# Mutations at the interface between a nanobody and an archaeal SNase-like nuclease

The surface that the starting nanobody covered on this archaeal SNase-like nuclease combined a loop near the N-terminus, the face of neighboring strands, and a later loop leading into a helix. It presented acidic, polar and aromatic side chains to the binder's three complementarity-determining regions (CDRs). All structures and effects on binding described here were computed, and none was tested by experiment.

Target sequence: MKAQEPFALTALIALIGVSGCVQQTEPINELGLISYAVDGDTIRLSDGEYVRLIGINSTESGEKCFEEAKKHLASLVNNRLASMQSDEENRDKYGRLLRYVFVDDNFVNLELVESGNAFAFRFEPNTLYSGEFALAEEQARAAGKGCLWSKS

Starting nanobody: QVQLVESGGGLVQAGGSLKVSCAASGRTFYFPAMAWFRQAPGKEREFVSGIRGERYIYYADSVKGRFTISRDNTKNTVSLQMDSLKPEDTAVYYCAATRVPYGSLREESSYSYWGQGTQVTVSS

Residues are numbered sequentially along each chain, without an antibody numbering scheme. At the outset, CDR1 lay against target F107, Y129 and E132, CDR2 met target E26, P27, T127, L128 and G131, and CDR3 reached target N29, S83, Q85, F102 and D105. Every mutation was made in the binder, and each design was built from and compared with the best so far, termed the current lead.

## 1. G103N

Binder G103, in CDR3, only grazed target N29. The G103N variant was predicted to bind about as strongly as the starting design, which remained the current lead. The asparagine likewise made only marginal contact with N29, and a new hydrogen bond from binder S104 to target E26 brought no evident benefit.

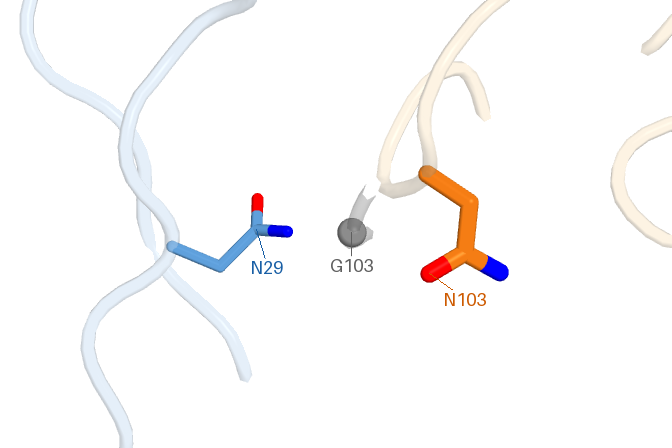
G103N beside target N29, with the old side chain in gray, the new one in orange and target residues in blue. In every panel, a dashed line is a polar contact in that particular model; the discussion ignores those that don't recur across predictions.

## 2. Y58K

In CDR2, binder Y58 rested against target E26. With Y58K in place, the binder was predicted to outperform the current lead, and the mutation was carried forward. The lysine formed a salt bridge with E26 and a hydrogen bond to target Q24. The pose also shifted, giving binder Y56 a hydrogen bond to E26 at the cost of its contact with target L128. A flexible, positive side chain probably suited this acidic spot better than an aromatic ring.

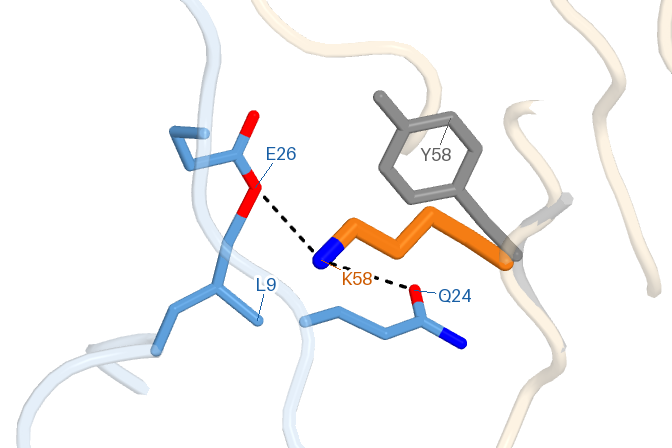
Y58K with target L9, Q24 and E26, the old binder superimposed on the new pose.

## 3. G103N

G103N was tried again on the new lead, in which the glycine had no stable contact with the target. The modeled interaction lost a great deal of strength against the current lead, and the mutation was dropped. The variant could not be placed reliably on the target. The contacts did not explain the difference from design 1, although the shifted pose may have been less tolerant of a side chain here.

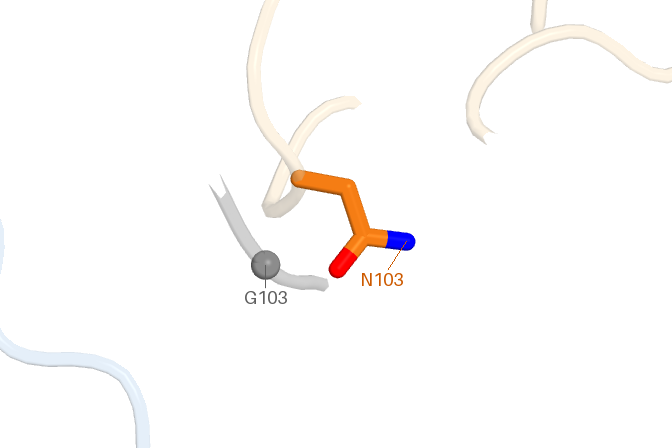
G103N, with no target residue close enough to be drawn.

## 4. G53Y and E54A

In CDR2, binder G53 lay at the edge of contact with target L128 and Y129, while E54 hydrogen-bonded to the backbone of target G131 and, through its own backbone, to that of L128. On this prediction, G53Y and E54A together would make binding far weaker, and neither was kept. No dependable pose emerged. A tyrosine may have crowded this close approach between the chains, or alanine may have removed a useful polar group; the pair could not be separated.

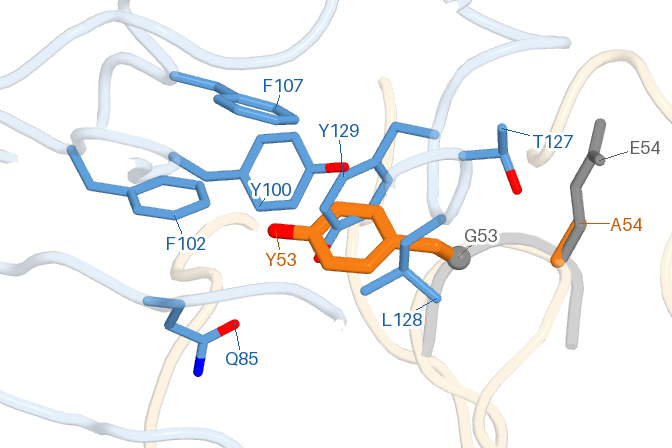
G53Y and E54A superimposed on the earlier pose, near target F107, T127, L128 and Y129.

## 5. T28S and Y30I

In CDR1, binder T28 made no lasting contact, whereas Y30 lay against target F107, L110, Y129 and E132. The variant carrying T28S and Y30I appeared in the model to bind more strongly than the current lead and replaced it.

The serine hydrogen-bonded to target Q139, and the isoleucine settled among the helical residues L110, E132, L135 and A136. As the pose shifted, binder P32 also reached L110, and binder E54 gained a salt bridge with target R122. A compact aliphatic side chain plausibly fitted this largely nonpolar patch better than tyrosine, but neither mutation was tested alone.

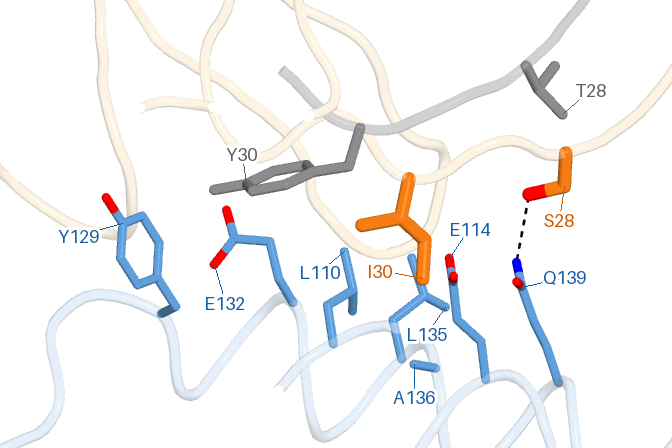
Y30I and T28S among target L110, E132, L135, A136 and Q139.

## 6. R99E and Y102R

In CDR3, binder R99 formed a salt bridge with target E114. Binder Y102 contacted target N29, S83 and F102, and its backbone hydrogen-bonded to N29. With R99E and Y102R in place, the binder was predicted to underperform the current lead by a wide margin, and the pair was discarded. Its position on the target was uncertain. Replacing a salt bridge with facing negative charges offered a likely explanation, though this design alone could not apportion the loss.

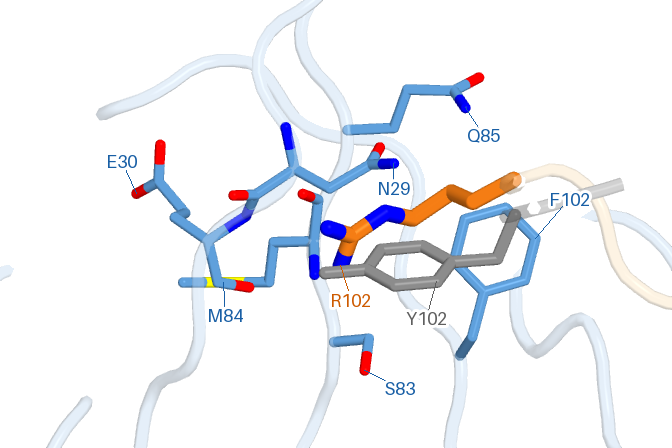
Y102R superimposed on the earlier pose, near target N29, S83, Q85 and F102.

## 7. S104T

Binder S104, in CDR3, had no consistent partner on the target. The computed interaction of the S104T variant roughly kept the strength of the current lead, which stayed unchanged. The threonine touched target E26, but this small added contact apparently counted for little.

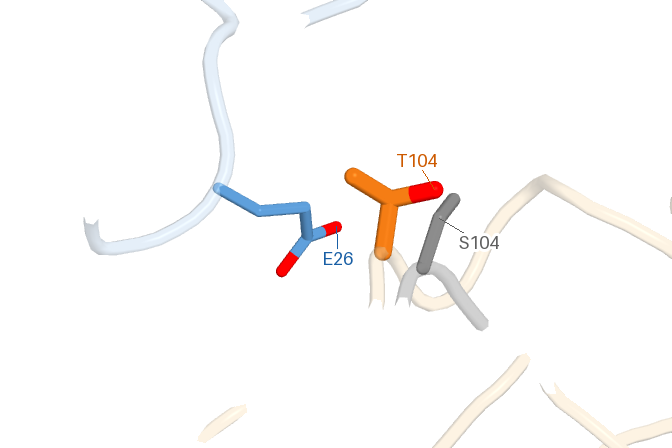
S104T beside target E26.

## 8. R52L and G103N

Binder R52, in CDR2, leaned on target Y129, while G103 still had no stable contact. According to the prediction, R52L with G103N would make binding weaker, and both were set aside.

The leucine touched target P27 and Y129, and the asparagine found no partner. Binder R55 gained salt bridges with target D87 and E88, but binder Y56 lost its hydrogen bond to target E26, and binder P101 lost contact with target F107. Removing a positive charge near an acidic loop may have been costly, although G103N could also have contributed.

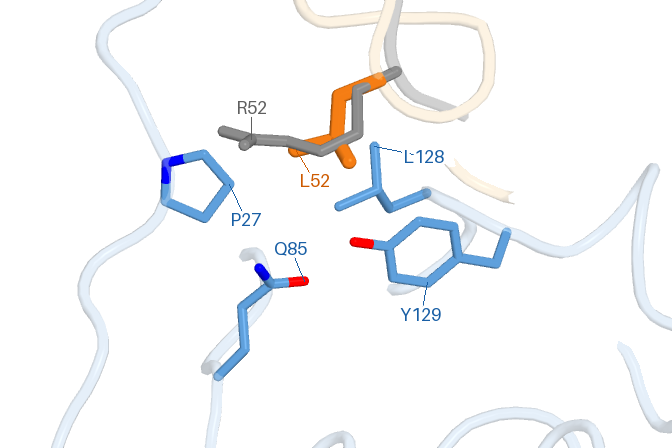
R52L with target P27, Q85, L128 and Y129.

## 9. R52L and S104T

R52L was next combined with S104T, again replacing the arginine that lay against target Y129 and a serine without a steady partner. The modeled variant seemed to bind less strongly than the current lead and was not retained. The leucine again met target P27 and Y129, while the threonine made no lasting contact. Since S104T alone had been neutral on this lead, R52L was the probable cause: extra nonpolar contact apparently could not replace the long, charged side chain.

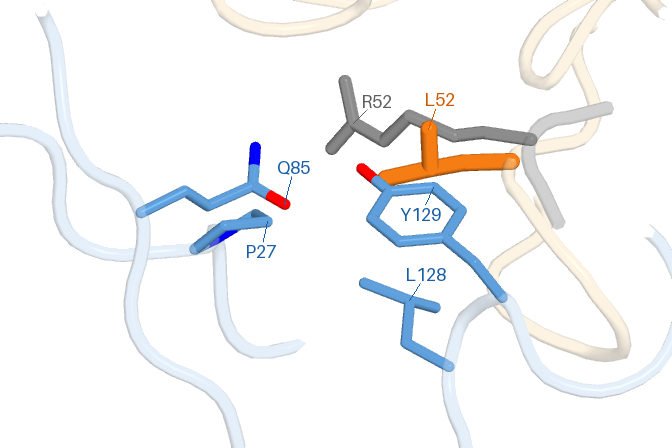
R52L in this variant, with target P27, Q85, L128 and Y129.

## 10. E54N and S104T

Binder E54 formed a salt bridge with target R122 and hydrogen bonds to the backbone of target L128 and G131; binder S104 remained unengaged. With E54N and S104T in place, the binder was expected to outperform the current lead, and both mutations were carried forward.

The asparagine gave up R122 and G131, kept the backbone pairing with L128, lay against that residue and hydrogen-bonded to the backbone of target T127. Neighboring binder R55 gained contact with L128 and salt bridges to target D87 and E88, while binder Y56 lost its bond to target E26. The threonine had no stable contact and had been neutral alone, which pointed to E54N. A short, neutral amide may have fitted the loop backbone better than a carboxylate.

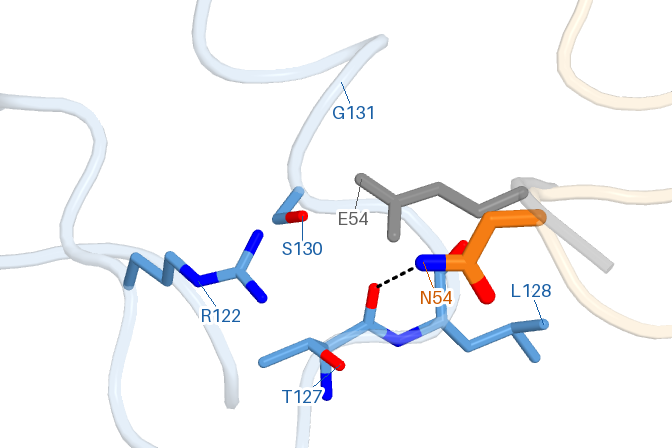
E54N with target R122, T127, L128, S130 and G131.

## 11. S28T and R55S

Binder S28 now only brushed target Q139, whereas R55 paired with target D87 and E88 and lay against L128. With S28T and R55S, the predicted interaction lost strength against the current lead, and neither was kept. The threonine was as peripheral as the serine it replaced. S55 scarcely reached target Q24 and L128, the salt bridges disappeared, and binder N54 and Y56 no longer rested against L128. These losses suggested that R55S was mainly responsible, though it was not isolated.

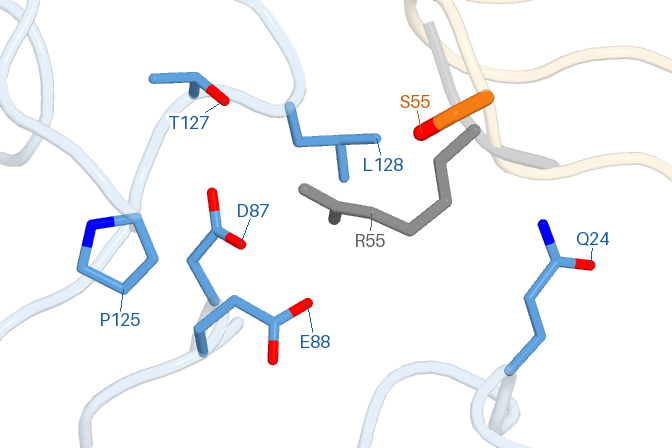
R55S with target Q24, D87, E88 and L128.

## 12. V100P

Binder V100, in CDR3, sat against target F102, D105 and N106. On this prediction, V100P would make binding much weaker, so the valine stayed. The model gave no trustworthy arrangement of the complex. Proline restricts the backbone and removes its amide hydrogen, and placing one directly before binder P101 may have distorted the loop.

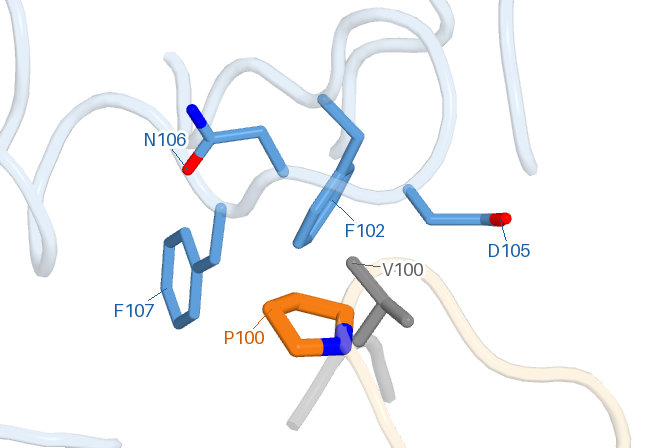
V100P superimposed on the earlier pose, near target F102, D105, N106 and F107.

## 13. Y102R

Binder Y102 contacted target F102, hydrogen-bonded to target D105 and bonded through its backbone to target N29. The Y102R variant appeared in the prediction to bind more strongly than the current lead and succeeded it.

R102 kept the backbone bond to N29, added another to target Q85, and hydrogen-bonded to target S83 and the backbone of D104. The backbone of binder L105 also gained a bond to target E26. Arginine's reach and hydrogen-bond donors probably suited this polar site. The result also implicated R99E in the loss seen in design 6, although the lead had changed in between.

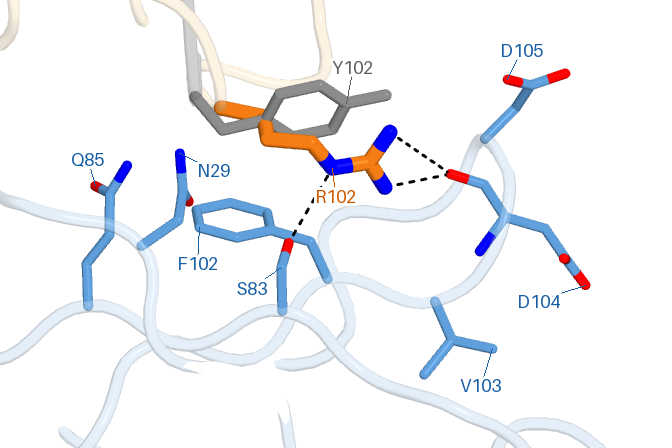
Y102R with target N29, S83, Q85, F102, D104 and D105.

## 14. P101S

Binder P101, in CDR3, nestled against the aromatic target residues F102, F107 and Y129. With P101S in place, the binder was predicted to fall far short of the current lead, and the proline was retained. No well-defined binding pose was found. A small polar serine would be expected to lose both the nonpolar contact with these rings and the rigidity that proline gave the loop.

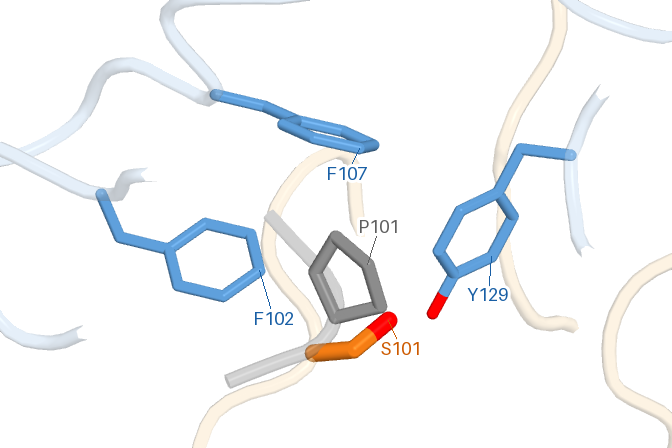
P101S superimposed on the earlier pose, near target F102, F107 and Y129.

## 15. G103P

Binder G103 made only glancing contact with target E26. The modeled interaction of the G103P variant was far weaker than that of the current lead, and the mutation was dropped. Its placement on the target was unresolved. So slight a contact could not account for the loss, but glycine may have allowed a backbone conformation that proline could not adopt and asparagine accommodated only in some contexts.

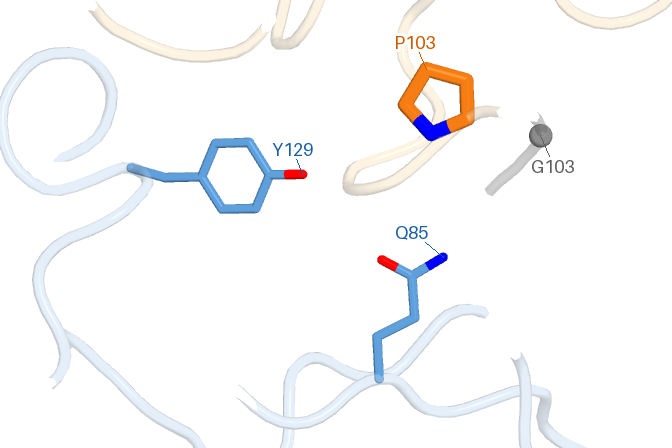
G103P superimposed on the earlier pose, near target Q85 and Y129.

## 16. G53D and R102L

Binder G53 just reached target L128, Y129 and E132, while R102 hydrogen-bonded to target N29, S83, Q85 and D104. By this prediction, G53D with R102L would make binding far weaker, and the lead was unchanged. The variant adopted no convincing pose. Aspartate would add bulk and negative charge near E132, and leucine could not make arginine's side-chain hydrogen bonds; either might have sufficed.

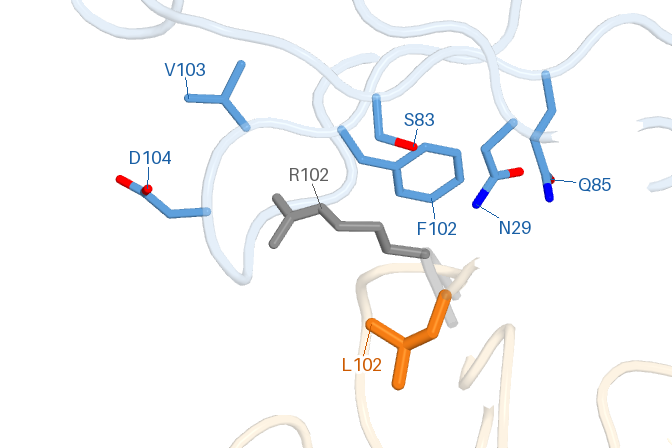
R102L with target N29, S83, Q85, F102 and D104.

## 17. R52L and K58E

Binder R52 now formed a salt bridge with target E26 and lay against Y129, while K58 contacted E26 and hydrogen-bonded to the backbone of target Q24. The variant carrying R52L and K58E seemed, as modeled, to bind less strongly than the current lead and was not adopted. The leucine again touched target P27 and Y129, and E58 brought a negative charge close to E26. The backbone bond to target Q85 passed from binder R102 to P101. Both mutations removed positive charge near E26, and both plausibly contributed.

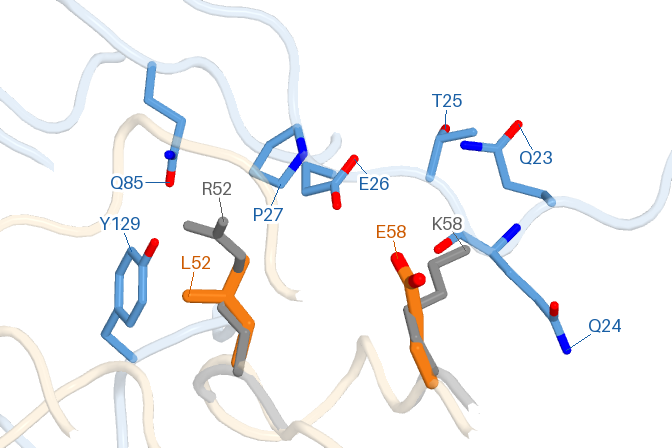
R52L and K58E with target Q24, E26, P27 and Y129.

## What the predictions favor on this target

The best design overall was design 13, carrying T28S, Y30I, E54N, Y58K, Y102R and S104T. It was predicted to bind far more strongly than the starting nanobody, with a confidently modeled interface.

Final nanobody: QVQLVESGGGLVQAGGSLKVSCAASGRSFIFPAMAWFRQAPGKEREFVSGIRGNRYIKYADSVKGRFTISRDNTKNTVSLQMDSLKPEDTAVYYCAATRVPRGTLREESSYSYWGQGTQVTVSS

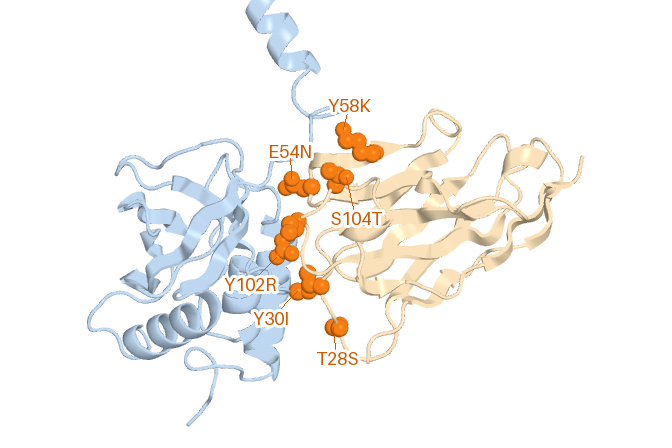
The final complex, with the target in pale blue, the binder in pale orange and side chains differing from the start as orange spheres.

The predictions favored a nonpolar center. Binder P101 and P32 covered the aromatic patch around target F107 and Y129, V100 lay against target F102, and the compact I30 met the helical surface at target L110, L135 and A136.

Around this center, they favored positive side chains facing the target's acids: binder R52 and K58 at E26, R55 at D87 and E88, and R99 at E114. Framework R71, never mutated, also paired with target E132. Hydrogen bonding suited binder position 54, with a neutral amide against the backbone of target T127 and L128, and position 102, with arginine reaching target S83 and D104. Binder positions 28 and 104 appeared to matter less.

The predictions argued against removing or reversing the positive charges, introducing proline at binder positions 100 or 103, and replacing P101 with serine. Glycine remained the safest choice at positions 53 and 103, although substitutions at 53 were only ever tested alongside another mutation.